User: A tryptophan on a strand of my target, a DUF7678 domain-containing protein, sits among charged and polar neighbours. How does this antibody Fv meet it?

Target: MKIKFTKFEKNDNWVNGLVNDGEFYFEAKLFEEGSIHGINEGRVSKLSISIGDSWTGFKTCITNYDRGWDIKPQTAIAQAVYNEVLDFLENAPKTRFDY

Starting Fv: VH: EVQLQESGPSLVKPSQTLSLTCSVTGDSVASDDWSWIRKFPGNKLEYMGYIDHDGDTFYHPSLKSRISITRDTSKNQHYLQLSSVTTEDTATYYCANYDSVYWGEGTLVTVSA VL: DIVLTQSPATLSVTPGDSVSLSCRASQSVSFRLHWYQQKSHESPRLLIKYLIKSVSGIPSRFSGSGSGTDFTLSINSVETEDFGMYFCQQEFGSWSTFGGGTKLEIK

Co-folded model of the target and the binder:
Amino acid sequence: MKIKFTKFEKNDNWVNGLVNDGEFYFEAKLFEEGSIHGINEGRVSKLSISIGDSWTGFKTCITNYDRGWDIKPQTAIAQAVYNEVLDFLENAPKTRFDY
Amino acid sequence: EVQLQESGPSLVKPSQTLSLTCSVTGDSVASDDWSWIRKFPGNKLEYMGYIDHDGDTFYHPSLKSRISITRDTSKNQHYLQLSSVTTEDTATYYCANYDSVYWGEGTLVTVSA
Amino acid sequence: DIVLTQSPATLSVTPGDSVSLSCRASQSVSFRLHWYQQKSHESPRLLIKYLIKSVSGIPSRFSGSGSGTDFTLSINSVETEDFGMYFCQQEFGSWSTFGGGTKLEIK
């Protein structure tokens, strides 16, 4: 999968990105270090993954975590996208200057 | 149960530094992210900034030259300092956790000669 | 900066009425819009986060809806304890902002 940030800035813990040039869209709160609020006590405390190149409603949302699970990935495709996006986020730079 | 309480002077003179303390009970300051919000006369709310669990700070761009948010994990407190205040800084100041689930009671700070 | 415009500025109702409070953003804020209540002499209280997600302990008569730029807080059968100020907040832009508020008052 090809994953990239469309927003990754020093002054904001929120990040945005795309999977496969807009097949899926994600928004996340990403921190430098993990916490008890993060997925697997990691760096990501909030994650939304949607079908398409932008968020257009909860109907197209395939994953939603908000300091706890709200929408778990339900299909093999959703699980694969979630795993790849989470890994991408956990390996993102910890110093967030004009990426 | 998590509780937050603001403390500090209620009256500050122009050009002085406003200093407030938020005391946290029922949770560790080190385990969450903490915000300061103020409410001006006329019911206008402003998000001032926060300190995250890494100790990194994020400030409102218009305040960046005058604001400092710090924490002391051994005292379980976090702090707001706002330098060079004017009468336009008169507001009720609130501390909260980053997700805004827990709020202090607020403290009115008047900036007046 | 993203401007949030709340309307009406004041809404006068009788207990038992159902009401809708509007919040309009100057540009899309995705799902990152929240609703707060603030009663006289109290701190703000988070009611709804991320458009529609009720915070634990908030009565079910409060619900959120909307998308992109147009958002609504609905109160089904207003109770006397519901009177006060209501604010929306966005955290999508480069910095978080609040709306100007709607005052819900007894008719």
């Amino acid at each position: 999968m090809k994953i990239k940030f469309t927003k990754f800035e020093k002054n904001d813990n929120w990040v945005n990105g795309l999977v496969n040039d807009g097949e899926f869209y994600f928004e996340a709160k990403l921190f430098e270090e993990g916490s008890i609020h993060g997925i697997n006590e990691g760096r990501v405390s909030k994650l939304s993954i949607s079908i398409g190149d932008s968020w257009t409603g909860f109907k197209t949302c395939i994953t939603n975590y908000d300091r706890g699970w709200d929408i778990k990935p339900q299909t093999a495709i959703a699980q694969a996208v979630y795993n790849e996006v989470l890994d991408f986020l956990e390996n993102a730079p910890k110093t967030r200057f004009d990426y | 149960e998590v509780q937050l309480q603001e403390s500090g002077p209620s009256l500050v003179k122009p050009s002085q530094t406003l200093s407030l303390t938020c005391s946290v009970t029922g949770d560790s300051v080190a385990s969450d992210d903490w915000s300061w919000i103020r409410k001006f006369p006329g019911n206008k709310l402003e998000y001032m900034g926060y300190i995250d669990h890494d100790g990194d700070t994020f400030y409102h761009p218009s305040l960046k030259s005058r604001i400092s948010i710090t924490r002391d994990t051994s005292k379980n407190q976090h702090y707001l300092q706002l330098s060079s205040v004017t009468t336009e800084d008169t507001a009720t100041y609130y501390c909260a956790n980053y997700d805004s689930v827990y709020w202090g009671e607020g403290t009115l700070v008047t900036v007046s000669a | 900066d993203i401007v949030l415009t709340q309307s009406p500025a004041t809404l006068s109702v009788t207990p038992g009425d159902s009401v809708s409070l509007s919040c309009r953003a100057s540009q899309s804020v995705s799902f990152r819009l929240h609703w707060y209540q603030q009663k006289s002499h109290e701190s703000p209280r988070l009611l709804i986060k991320y458009l529609i997600k009720s915070v634990s302990g908030i009565p079910s008569r409060f619900s959120g809806s909307g998308s992109g730029t147009d958002f609504t807080l609905s109160i089904n059968s207003v109770e006397t304890e519901d009177f006060g100020m209501y604010f929306c907040q966005q955290e999508f832009g480069s910095w978080s902002t609040f709306g100007g508020g709607t005052k819900l008052e007894i008719k």

Reply: That is target Trp14, numbering sequentially along each chain. Light-chain residues surround it and reach target Phe58, while the heavy chain covers target Phe31 and Arg67. Every structure and outcome here is a prediction, with no binding measurements behind it.

User: What does heavy-chain D52E do?

Reply: The modelled interface deteriorates. This CDR-H2 residue rests against target Phe31 either way, but neighbouring heavy-chain Asp54 loses its hydrogen bonds to the backbone of target Glu32 and Glu33. The longer side chain may displace the loop. The starting design remains the current lead.

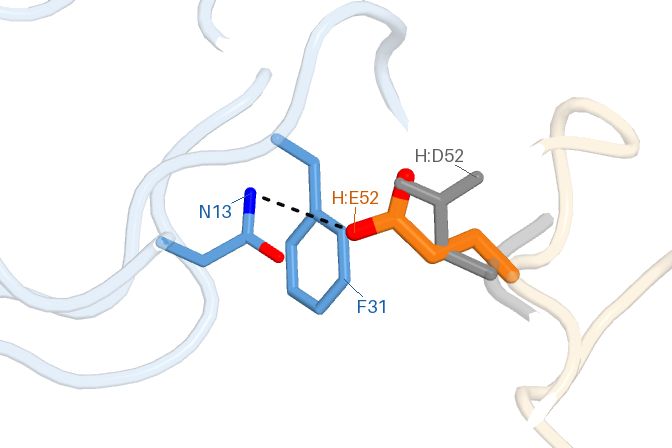
Heavy-chain D52E near target Asn13 and Phe31, with the old side chain gray, the new one orange and target residues blue. These views use one predicted model apiece and draw its polar contacts as dashes; the text goes by what most predictions agree on, which may be fewer bonds.

User: And light-chain F92Y+G93N?

Reply: The modelled interface improves greatly, making this candidate the current lead. Both CDR-L3 positions previously only grazed the target. Now Tyr92 lies against target Lys7 and hydrogen-bonds to Asn16, while light-chain Asn93 hydrogen-bonds to target Asp12. Added polar groups plausibly suit this polar patch, though neither mutation can be credited separately.

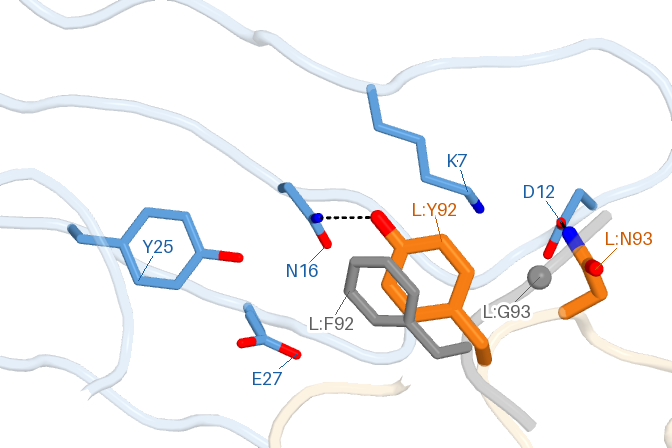
Light-chain F92Y+G93N beside target Lys7, Asp12 and Asn16.

User: What about heavy-chain D32M+D99P with light-chain Y92R+S94T?

Reply: The modelled interface deteriorates sharply. Heavy-chain Asp32 in CDR-H1 and Asp99 in CDR-H3 had salt bridges to target Arg67, with Asp99 also reaching Lys46. Light-chain Tyr92 and Ser94 hydrogen-bonded to target Asn16 and Asp12, respectively. The candidate has no reliable predicted placement, so its contacts cannot be read, and no single mutation can be blamed.

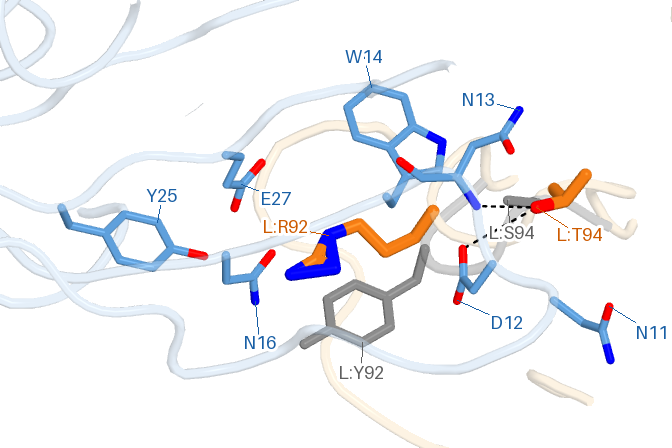
Light-chain S94T+Y92R with target Asp12, Asn13 and Asn16.

User: How does light-chain R32L fare?

Reply: The modelled interface deteriorates substantially. In CDR-L1, Arg32 lies against target Trp14, hydrogen-bonds to Asn16 and forms a salt bridge with Glu27. Leucine keeps only the tryptophan contact, suggesting that this spot needs arginine's charged tip as well as its hydrocarbon stem.

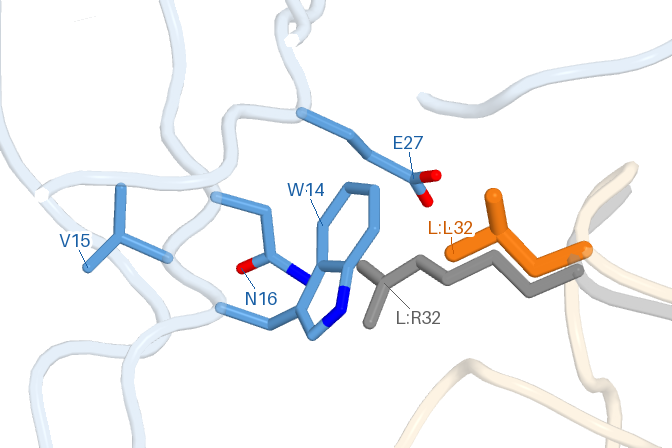
Light-chain R32L beside target Trp14, Asn16 and Glu27.

User: What happens with heavy-chain D54K?

Reply: Here the modelled interface deteriorates markedly. Asp54 sits near the like charge of target Glu32 but hydrogen-bonds to the backbone there and at Glu33. Lysine bonds to the backbone of target Gly34 instead, gaining no salt bridge, and heavy-chain His53 loses its own backbone bond. The long side chain may unsettle CDR-H2.

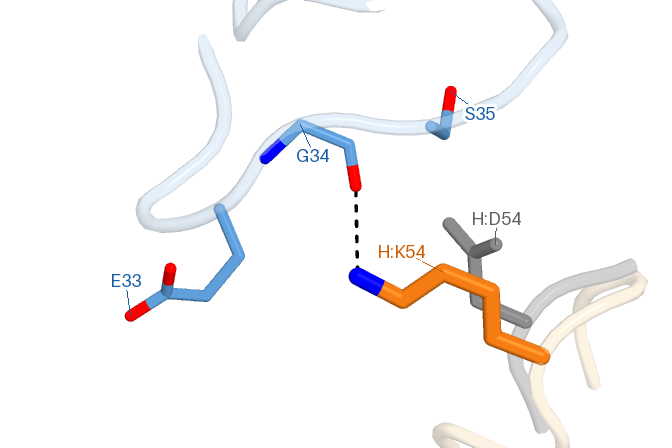
Heavy-chain D54K near target Glu33, Gly34 and Ser35, with the old binder laid onto the new pose.

User: And light-chain S94I?

Reply: The modelled interface deteriorates by a wide margin. Ser94 in CDR-L3 hydrogen-bonds to target Asp12 and the backbone of Asn13, whereas isoleucine only brushes that loop. Heavy-chain Phe58 also loses contact with both residues. A small hydroxyl side chain probably fits this turn better than a branched hydrocarbon.

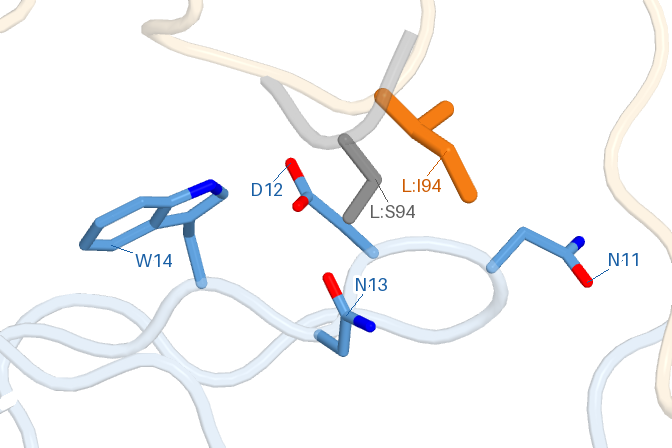
Light-chain S94I by target Asn11, Asp12 and Asn13.

User: What comes of light-chain I52E?

Reply: The modelled interface improves, and this becomes the current lead. Either side chain at this CDR-L2 position touches target Phe58. Light-chain Phe31 and Lys53 now touch it too, and light-chain Ser30 meets target Trp55, although Lys53 loses its salt bridge to target Asp66. Closer packing nearby may help, but the glutamate's own contacts do not explain the gain.

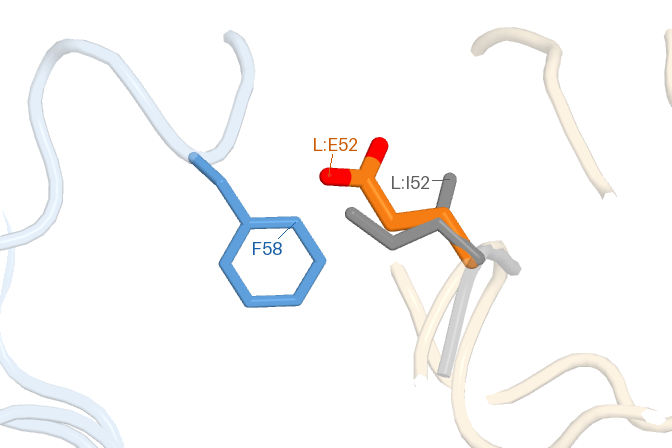
Light-chain I52E beside target Phe58.

User: What about heavy-chain D56S?

Reply: The modelled interface is essentially unchanged, so the current lead stays. Asp56 in CDR-H2 lies near target Glu32, while serine makes no lasting contact. That pairing of like charges apparently costs little.

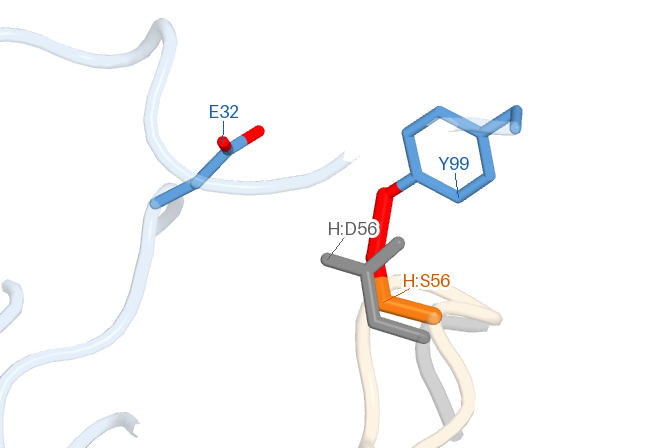
Heavy-chain D56S with target Glu32 and Tyr99.

User: And heavy-chain D33E+D54A+D56S+Y98D?

Reply: With these the modelled interface improves, giving a new current lead. In CDR-H1, Glu33 keeps aspartate's contact with target Phe31 and salt bridge to Arg67. Heavy-chain Ala54 gives up the backbone hydrogen bonds but still touches target Glu33, and together with Ser56 removes negative charge near target Glu32. In CDR-H3, Asp98 replaces tyrosine's hydrogen bond and packing against target Lys29 with a salt bridge.

Better charge matching is a plausible cause, though no mutation is isolated here and D56S alone made no difference. Alanine's acceptance suggests that lysine's trouble at position 54 went beyond lost hydrogen bonds.

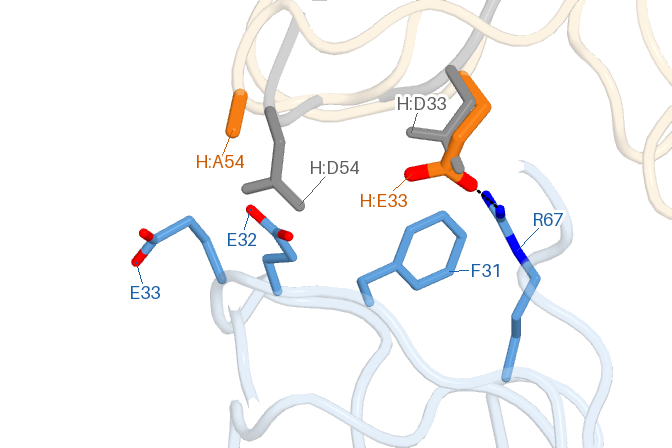
Heavy-chain D54A+D33E with target Phe31, Glu32, Glu33 and Arg67.

User: What does light-chain R32P+E52I do?

Reply: The modelled interface deteriorates severely. Proline, like leucine, touches target Trp14 but loses the bonds to Asn16 and Glu27. Light-chain Ile52 still meets target Phe58, yet reverses a favorable mutation. Both changes may contribute.

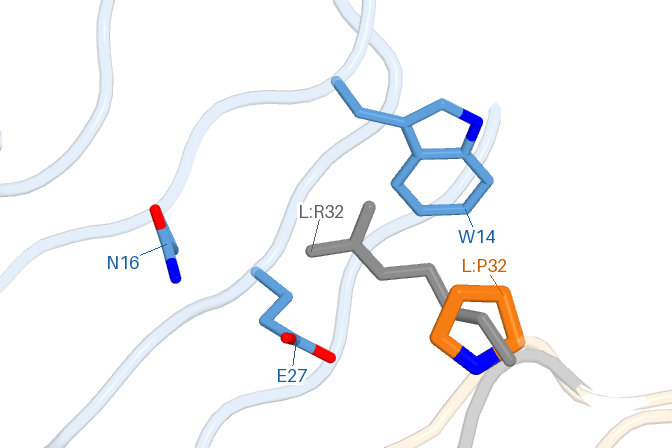
Light-chain R32P near target Trp14, Asn16 and Glu27.

User: How about light-chain Y50I+E91L?

Reply: The modelled interface deteriorates. Tyr50 in CDR-L2 lay against target Trp14, Lys46 and Asp66, hydrogen-bonding to the lysine, while isoleucine merely skims Trp55 and Phe58. In CDR-L3, Leu91 keeps a backbone hydrogen bond to target Trp14 but loses glutamate's other contacts there and its salt bridge to Lys29. Losing the ring, the charge or both could be responsible.

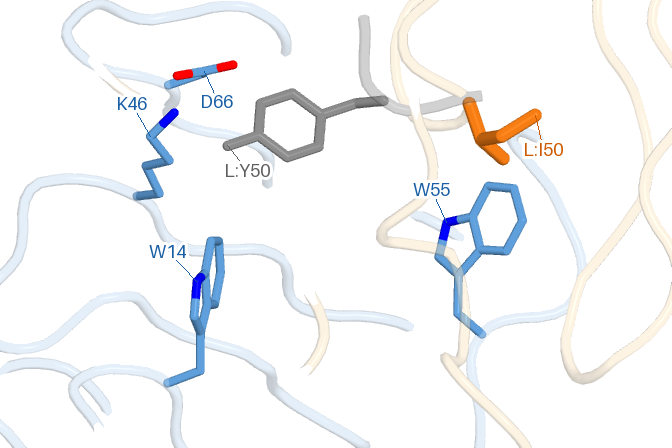
Light-chain Y50I with target Trp14, Lys46, Trp55 and Asp66.

User: And heavy-chain H53D with light-chain L51P?

Reply: The modelled interface deteriorates considerably. Heavy-chain His53 touched target Phe31 and Ser35 and hydrogen-bonded to the backbone of Glu33 and Gly34, whereas aspartate engages only Ser35. In CDR-L2, proline loses leucine's contact with target Phe58. Reduced packing on either phenylalanine could matter.

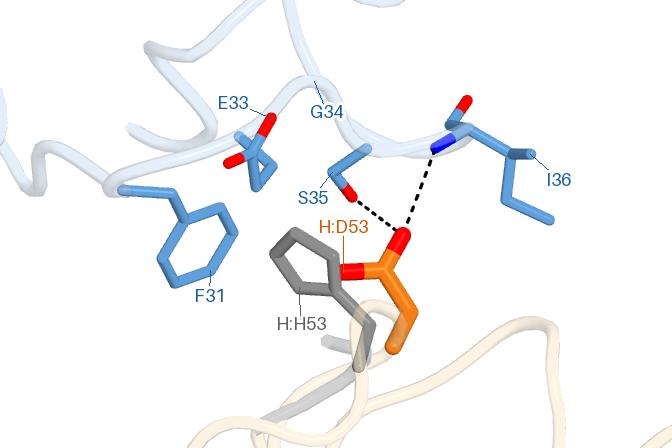
Heavy-chain H53D beside target Phe31, Glu33, Gly34 and Ser35.

User: What about heavy-chain S56R?

Reply: The modelled interface holds about level. Where serine had no stable partner, arginine forms a salt bridge with target Glu32 and packs and hydrogen-bonds with Tyr99. These contacts bring no clear benefit, so the current lead keeps serine.

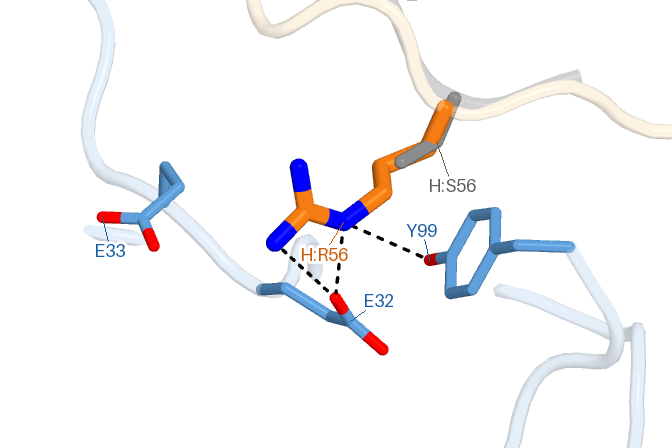
Heavy-chain S56R with target Glu32, Glu33 and Tyr99.

User: How does heavy-chain E33V with light-chain Y50F fare?

Reply: There is little change in the modelled interface, and neither mutation is kept. Valine still touches target Phe31 but loses the salt bridge to Arg67, which heavy-chain Asp98 picks up. Phenylalanine preserves tyrosine's packing on target Trp14, Lys46 and Asp66 without the hydrogen bond, suggesting that the ring matters more than the hydroxyl.

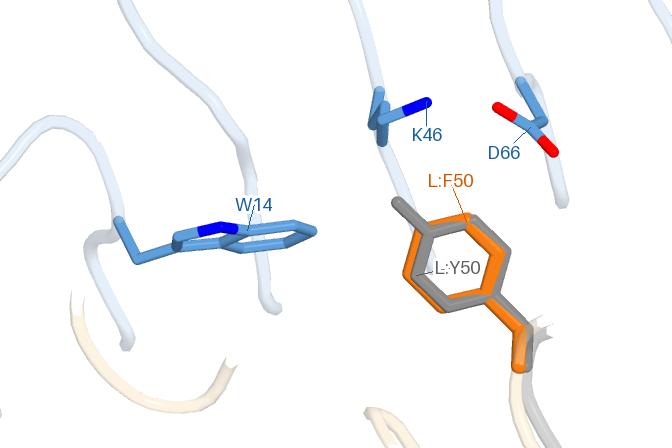
Light-chain Y50F beside target Trp14, Lys46 and Asp66.

User: And light-chain N93D?

Reply: The modelled interface stays much the same, as does the current lead. Asparagine's hydrogen bond to target Asp12 gives way to a like-charge encounter, while light-chain Ser94 regains packing there. That bond therefore seems dispensable.

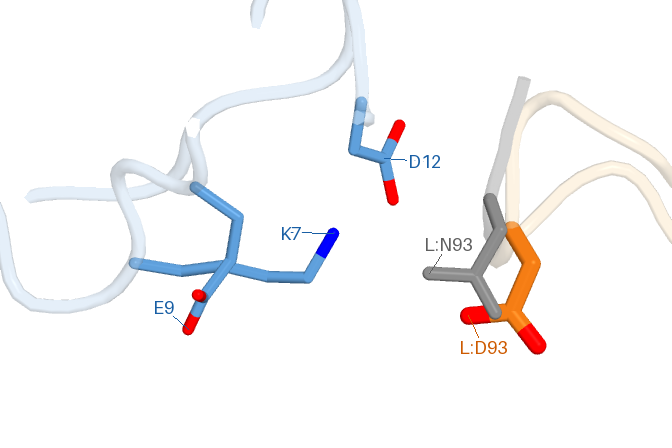
Light-chain N93D near target Lys7, Glu9 and Asp12.

User: Which design comes out best, and what does this target want?

Reply: The best carries heavy-chain D33E+D54A+D56S+Y98D and light-chain I52E+F92Y+G93N. Its modelled interface improves greatly on the start and is predicted with confidence.

Final Fv: VH: EVQLQESGPSLVKPSQTLSLTCSVTGDSVASDEWSWIRKFPGNKLEYMGYIDHAGSTFYHPSLKSRISITRDTSKNQHYLQLSSVTTEDTATYYCANDDSVYWGEGTLVTVSA VL: DIVLTQSPATLSVTPGDSVSLSCRASQSVSFRLHWYQQKSHESPRLLIKYLEKSVSGIPSRFSGSGSGTDFTLSINSVETEDFGMYFCQQEYNSWSTFGGGTKLEIK

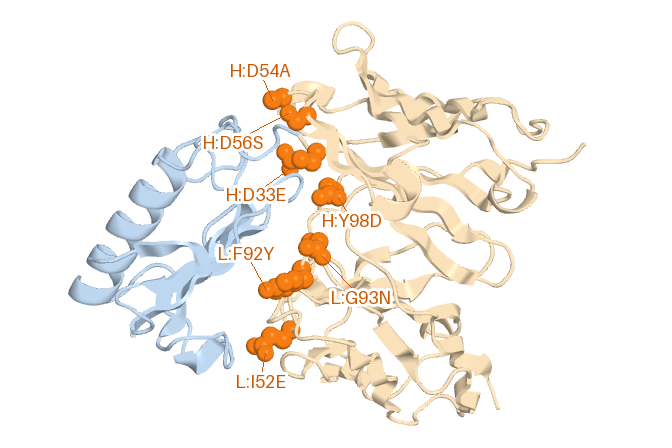
The whole final complex, with the target pale blue, the binder pale orange and side chains that differ from the start as orange spheres.

The predictions favor surrounding target Trp14 with side chains that both pack and bond. The clearest single-mutation evidence supports light-chain Arg32, reaching target Asn16 and Glu27, and the small, polar light-chain Ser94 at target Asp12. Light-chain Glu52 is also preferred to isoleucine. Combined mutations point to an aromatic ring at light-chain 50, Glu91 and Tyr92 on the same chain, and heavy-chain acids facing target Lys29, Lys46 and Arg67. They also support keeping heavy-chain His53 and light-chain Leu51 against target Phe31 and Phe58, respectively.

Heavy-chain 56 is permissive, and light-chain 93 accepts asparagine or aspartate. The predictions disfavor replacing light-chain Arg32 or Ser94 with hydrophobic residues, lengthening heavy-chain Asp52 to glutamate, and placing lysine at heavy-chain 54.